# Pairing a minibinder with a strand of a DUF3979 protein

An exposed β-strand poses a chemical problem: its backbone offers hydrogen bonds, but water can satisfy those just as well. A binder has to match that backbone while also suiting the greasy and charged side chains around it. Here the target is a DUF3979 family protein from Bacillaceae, and the binder is a 74-residue miniprotein.

Target sequence: MIHDTLQTFFKASPKQDQRNYFRYLLIEEDGKYAICESASESEDSAKSSISLSYNEENELKLVWHKGGRPIVTVQNIAVGKVAVTKDEDEESLQFVLERMPSRMVKVQLKPFFAVDLSMYWEVCEDCD

Starting binder: GKLKFKVKISKGKDENGKTLKEMHALAYYDDEDEEKEYPFPKPLNLENPEVEEKEVSEEEFQRLFNEALERLRQ

Co-folded model of the target and the binder:
């Protein structure tokens, strides 16, 4: 469940613009990140930002902005599981897709912002 | 710093003897502090994997990213 996992991970409530739509805005600051509390925060700054948006059906949208433009966009993925890493060396969230759990989107927030799309599949060595 | 995009493909056998391929498409910010190699997330635990890794353009990264996600939506 995205909502419960993220509230625990961030120890903060998301912004809610509709009853079933939630958003976190994360701003990169001096080798760390901070949660932006202002709804009016523009992404035209020189700072890097990641927006995580989701609904009660666990559909995720992720946008990473840097230099005033989106550099990574992930839309309309149905998430089946969220794996969390939060320790001294790494803070990251891994979203496992519901209908294809061999596909995952990982968002690293510490030590620096990174996004990884990963997938695996079986290969038939004896097939043409 | 500079934004970088890399693709890593690994091919090998899992613990059950099945041959798998695993792809990671990674976007990250490369700080100009020297020679920090960005670690990919831990891959599947593959036996003696064949590994290919290359830097890709932002356009190629976005195409791969969207193609993978587009199949999910269908």
């Amino acid at each position: 469940m995205i909502h419960d996992t993220l509230q625990t991970f961030f120890k903060a409530s998301p912004k809610q613009d509709q009853r079933n739509y939630f958003r976190y805005l994360l701003i990169e600051e001096d080798g760390k990140y901070a949660i932006c509390e202002s709804a009016s925060e523009s992404e035209d700054s020189a700072k890097s930002s990641i927006s995580l948006s989701y609904n009660e059906e666990n559909e995720l949208k992720l946008v990473w902005h840097k230099g005033g433009r989106p550099i990574v966009t992930v839309q309309n993925i149905a998430v089946g599981k969220v794996a969390v890493t939060k320790d001294e060396d790494e803070e990251s969230l891994q979203f496992v897709l519901e209908r294809m759990p061999s596909r995952m989107v990982k968002v690293q927030l510490k030590p620096f912002f990174a996004v990884d799309l990963s997938m695996y599949w079986e290969v038939c060595e004896d097939c043409d | 710093g500079k934004l970088k995009f890399k693709v890593k493909i690994s091919k090998g056998k899992d613990e059950n003897g099945k041959t798998l391929k695993e792809m990671h498409a990674l976007a990250y910010y490369d700080d100009e502090d020297e020679e920090k190699e960005y670690p990919f997330p831990k891959p599947l635990n593959l036996e003696n994997p064949e590994v290919e890794e290359k830097e890709v353009s932002e356009e190629e990264f976005q195409r791969l990213f969207n193609e993978a996600l587009e199949r999910l939506r269908q």

At the outset, the binder's second strand pairs with the target from Val115 to Val123, and its helix lies over the target's Val72, Val74, Ile77 and Leu97. Each mutant is built on the best design so far, the incumbent, and compared with it. All structures and outcomes here are computed rather than measured, so real binding may differ.

## Mutant 1: K21W+M23G+Y38F

These swaps are predicted to destabilize the complex severely. Binder Trp21 touches the target's Trp121 and Val123, just as lysine does. Gly23 keeps its backbone bond but has no side chain to cover the target's Met119 and Trp121, and Phe38 lacks the hydroxyl for tyrosine's hydrogen bond to target Gln108. Glycine also favors strands poorly, though no single swap can be blamed.

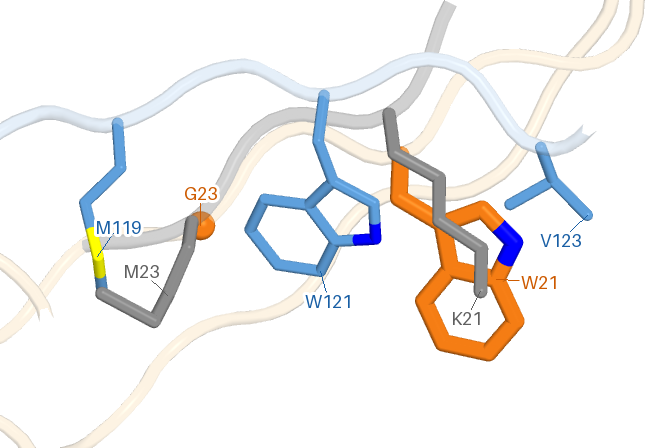
K21W and M23G near Met119, Trp121 and Val123, with old side chains gray, new ones orange and target residues blue. Here and below, any dashes link polar atoms that lie close in one sampled model; some don't hold up in repeat predictions, and the text doesn't count them.

## Mutant 2: L3R+L20F+F65T

Predicted stability is essentially unchanged, so the incumbent stays. Binder Arg3 keeps leucine's contacts with the target's Trp64 and Ile71 but brings positive charge near target Lys66. Phe20 spreads from target Glu122 onto Tyr120 and Trp121, while the smaller Thr65 lets go of the target's Val72 and Val74. Gains and losses may be cancelling.

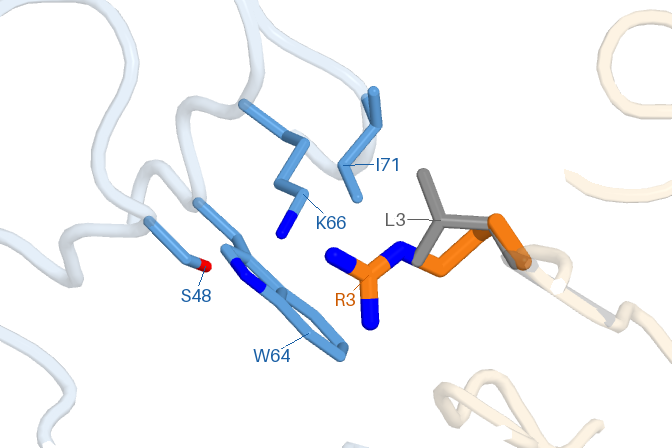
L3R beside the target's Trp64, Lys66 and Ile71.

## Mutant 3: K11H+K21F+L72N

This set is predicted to destabilize the complex. Binder His11, probably uncharged, loses lysine's salt bridge to target Glu125. Phe21 reaches nothing new, and Asn72 puts a polar amide against the target's Leu97 and Met100, where leucine seems the better chemical match. Any of these could contribute.

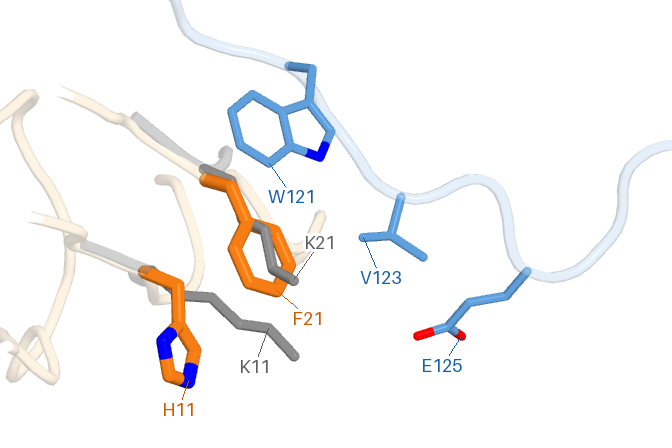
K21F and K11H with the target's Trp121, Val123 and Glu125.

## Mutant 4: A25Q+N66Y+A68F

The complex is predicted to be about as stable as before, and the swaps are dropped. Binder Gln25 preserves the backbone bond to target Leu117, position 66 still has no lasting target contact, and Phe68 touches target Leu117 as well as Met119. That gain may be offset elsewhere, as binder Leu3 leaves target Trp64 and binder Lys11 loses its salt bridge.

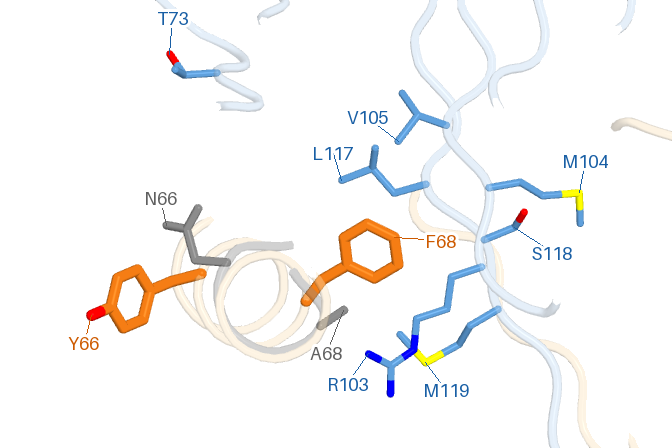
A68F and N66Y, with target residues including Leu117 and Met119.

## Mutant 5: T19Y+A25P+D31E

Together these are predicted to stabilize the complex, and the mutant becomes the incumbent. Binder Tyr19 keeps threonine's backbone bond to target Val123 and its contact with Glu125, and now lies against the Val123 side chain too. Pro25 retains the backbone bond to target Leu117, presumably through its carbonyl, and adds nonpolar contact there. Glu31 sits near target Glu28, an unpromising pairing of like charges.

Binder Lys13 also takes over from Lys11 as the partner of target Glu125. The extra coverage along the strand plausibly helps, but the credit belongs to the set.

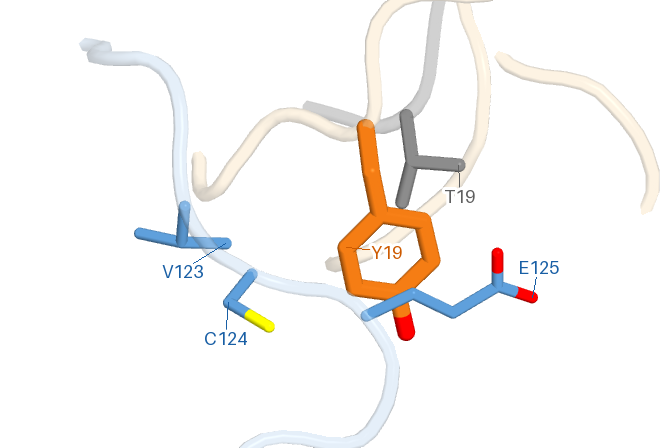
T19Y near the target's Val123, Cys124 and Glu125, with the old binder overlaid on the new pose.

## Mutant 6: A27L

This single swap is predicted to destabilize the complex sharply. Like alanine, binder Leu27 bonds to the backbone of target Val115 and touches Trp64, and it also reaches Ile71. However, binder Leu3 loses target Trp64, and binder Tyr29 loses its backbone bond to target Phe113. The larger side chain probably crowds this corner and pries at the end of the strand pairing.

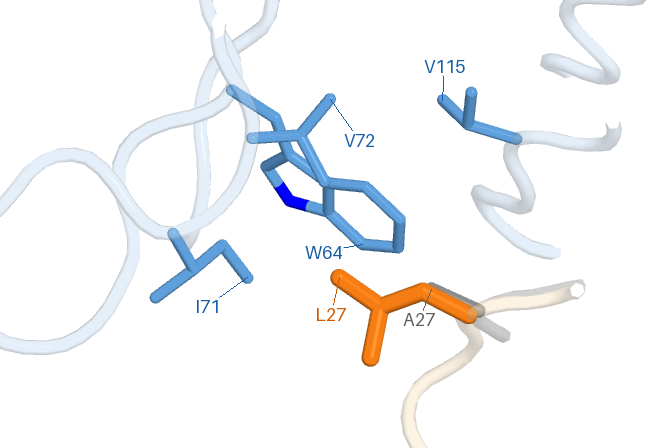
A27L among the target's Trp64, Ile71, Val72 and Val115.

## Mutant 7: K21Y+L69N+R71N

The prediction is a heavily destabilized complex, with no reliable placement of the binder. In the incumbent, binder Lys21 lies over the target's Trp121 and Val123, Leu69 over Val74 and Leu117, and Arg71 over Met119 and Trp121. Short, polar asparagines would likely cover those surfaces poorly, but the new contacts cannot be read.

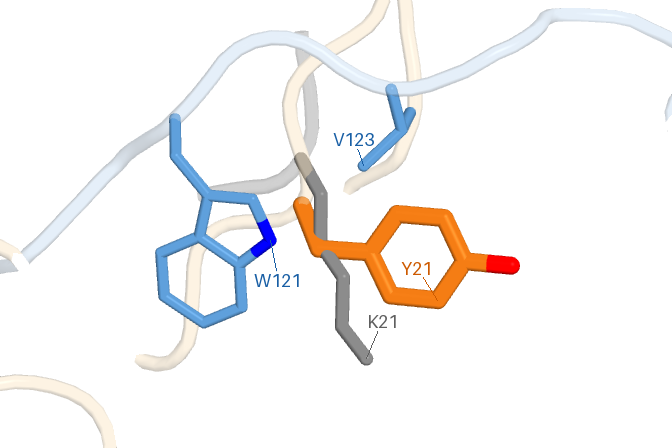
K21Y overlaid on the earlier pose, beside the target's Trp121 and Val123.

## Mutant 8: S10I+E32D+E35D

These changes are predicted to stabilize the complex, and all carry forward. None of these binder positions holds a steady target contact before or after, and binder His24 even loses a hydrogen bond to target Ser118, so contacts don't explain the gain. Isoleucine suits strands and aspartate suits turns, which might help the binder's own fold.

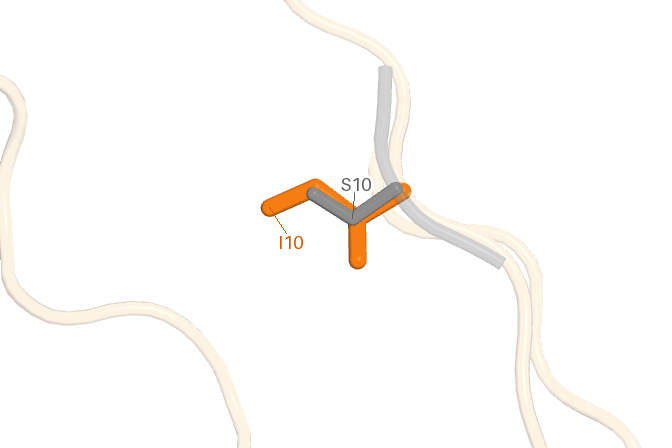
S10I, with no target residue close enough to draw.

## Mutant 9: L44G+F61L+L72E

A large destabilization is predicted, leaving the binder's position uncertain. In the incumbent, binder Leu44 rests on the target's Arg103 and Tyr120, Phe61 on Val72, and Leu72 on Leu97 and Met119. The swaps remove one side chain, shrink another and put a charge on a greasy patch, each a plausible cost.

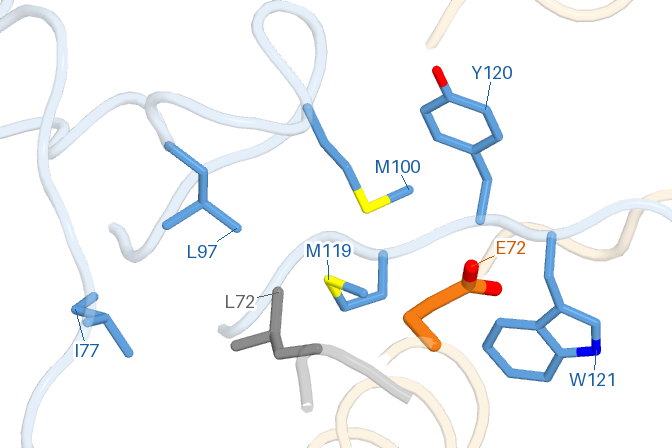
L72E overlaid on the earlier pose, near the target's Ile77, Leu97, Met100 and Met119.

## Mutant 10: D30S

On its own, this swap is predicted to stabilize the complex, giving a new incumbent. Neither aspartate nor serine at this binder position, at the end of the pairing strand, touches the target steadily. Contacts offer no explanation, though trimming negative charge from an acidic stretch of the binder may ease repulsion.

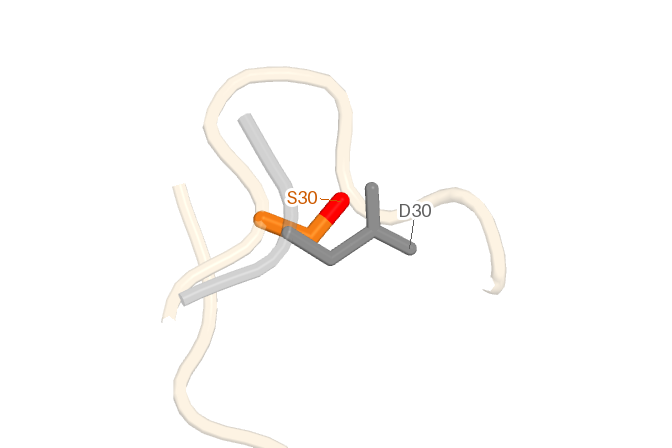
D30S, with no target residue near enough to be shown.

## Mutant 11: F65Y

One added hydroxyl is predicted to destabilize the complex markedly. Binder Phe65 touches the target's Val72, Val74 and Leu117, whereas tyrosine keeps only Leu117. Threonine gives up the same contacts in mutant 2 with no net penalty, albeit alongside other swaps, so that loss may not be the whole story. Perhaps the longer, polar-tipped ring cannot fit this hydrophobic space.

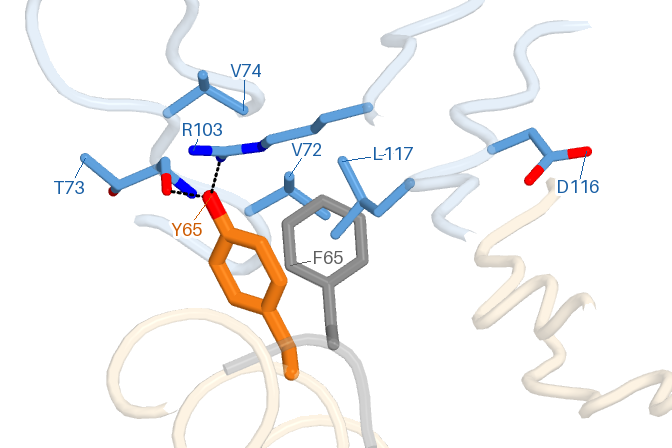
F65Y near the target's Val72, Val74 and Leu117.

## Mutant 12: Y19E+Y28E+E37T

Here the complex is predicted to be strongly destabilized. Binder Glu19 gives up tyrosine's backbone bond to target Val123 and its contact with Glu125, touching Cys127 instead, and binder Lys13 loses its salt bridge. Repulsion from the target's acidic tail is a reasonable suspect. Glu28 still meets the target's Phe112 and Ala114, now with a charged side chain, while Thr37 loses a marginal contact with Phe112.

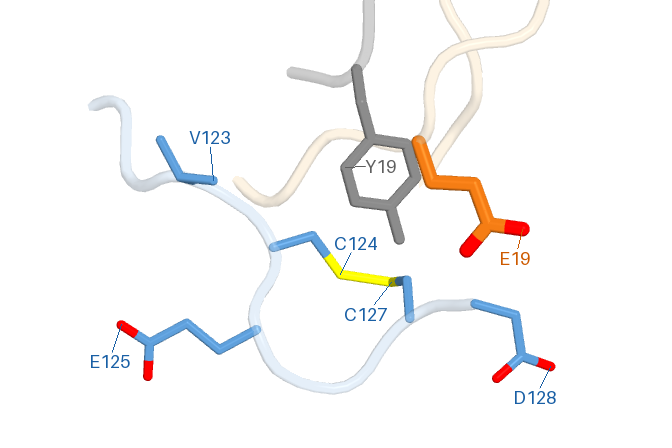
Y19E with the target's Val123, Glu125, Cys127 and Asp128.

## Mutant 13: K18H+Y38R+L72W

This combination is predicted to destabilize the complex greatly, and no dependable binding mode emerges. In the incumbent, binder Lys18 lies against target Glu122, Tyr38 spans the target's Lys106, Gln108 and Ala114 while hydrogen bonding to Asp116, and Leu72 nestles among Ile77, Leu97 and Met119. Arginine might be repelled by target Lys106, and tryptophan may be too bulky.

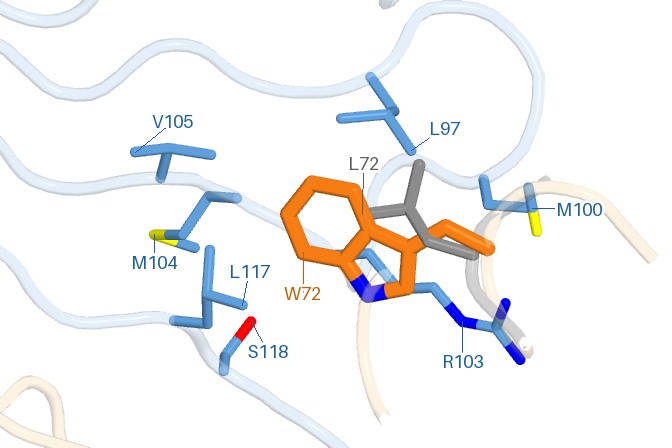
L72W near the target's Leu97, Met100 and Leu117.

## Mutant 14: Y19R+Y28V+Y38N

Replacing these tyrosines is predicted to leave the complex far less stable, with no trustworthy pose. Their rings cover the target's Val123, Phe112 and the patch around Ala114, respectively, so lost aromatic surface is a likely cause. Binder Arg19 could in principle pair with target Glu125, but that possibility does not rescue the set.

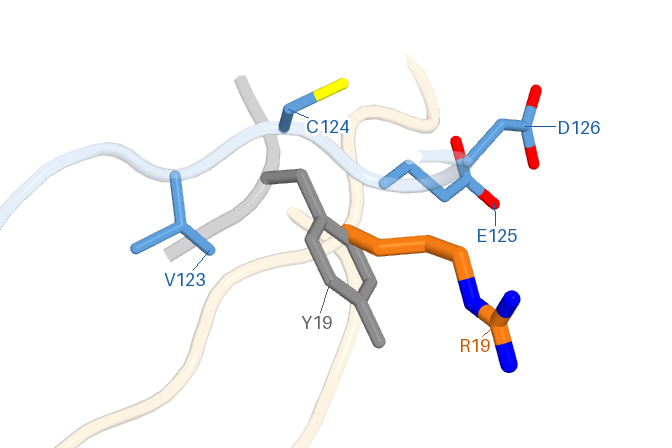
Y19R overlaid on the earlier pose, beside the target's Val123, Glu125 and Asp126.

## Mutant 15: K21Y

Tested alone, this swap is predicted to destabilize the complex substantially. Binder Tyr21 keeps lysine's backbone bond to target Trp121 and its contacts with Trp121 and Val123. On the binder's helix, though, Glu67 loses target Trp121 and Leu72 loses target Ile77. Every mutant with an aromatic at 21 falls behind, suggesting that a slim, flexible cation suits the neighboring indole better than another ring.

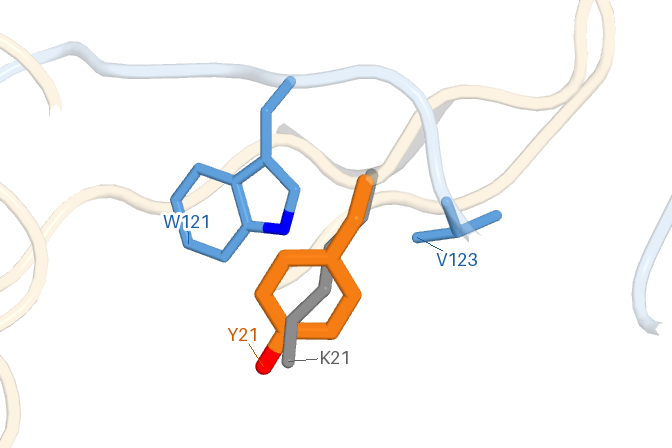
K21Y beside the target's Trp121 and Val123.

## Mutant 16: L20Q

A steep destabilization is predicted for this swap. Binder Gln20 gains a hydrogen bond to the backbone of target Glu122 but loses leucine's contact with Tyr120, and binder Leu72 again slips off target Ile77. Since phenylalanine is tolerated within mutant 2, nonpolar cover for Tyr120 seems worth more than an exposed hydrogen bond.

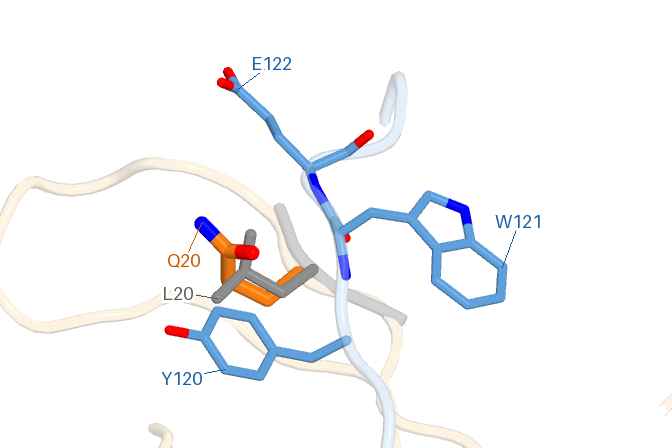
L20Q with the target's Tyr120, Trp121 and Glu122.

## Mutant 17: F5H

This swap is predicted to destabilize the complex drastically, leaving the pose unresolved. Binder Phe5, on the first strand, has no steady target contact to lose. It may instead support the binder's core, where a polar histidine would fit poorly.

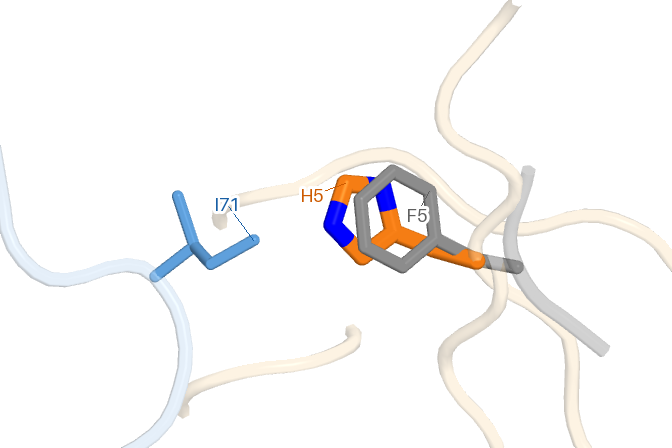
F5H near the target's Ile71.

## What this target wants

The best design is mutant 10, which carries S10I+T19Y+A25P+D30S+D31E+E32D+E35D. Its complex is predicted to be much more stable than the starting one, with a confidently modelled interface.

Final binder: GKLKFKVKIIKGKDENGKYLKEMHPLAYYSEDDEDKEYPFPKPLNLENPEVEEKEVSEEEFQRLFNEALERLRQ

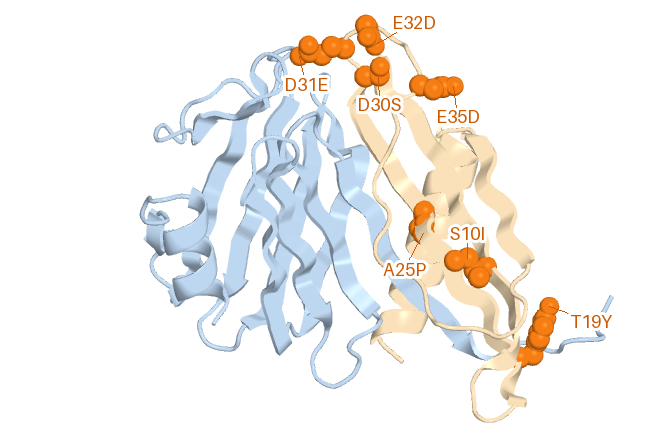
The final complex, with the target pale blue, the binder pale orange and changed side chains as orange spheres.

The predictions favor an unbroken strand pairing, with binder positions 19, 21, 23, 25, 27 and 29 bonded to the target backbone from Val123 back to Phe113. Along that binder strand, single swaps support a nonpolar residue at 20, lysine over tyrosine at 21, and a small side chain at 27. Tyrosines at 19, 28 and 38 and proline at 25 also look useful, though that evidence comes only from combined swaps.

On the binder's helix, the predictions favor Phe65 over tyrosine against the target's Val72, Val74 and Leu117. Less directly, they favor leucines at 69 and 72 for the hydrophobic patch around target Ile77. Away from the contacts, they favor keeping binder Phe5 and using serine at 30.

The changes to avoid, by these predictions, are extra bulk near target Trp64, aromatics at binder position 21, polar groups on the greasy patches and, more tentatively, negative charge facing the target's acidic tail.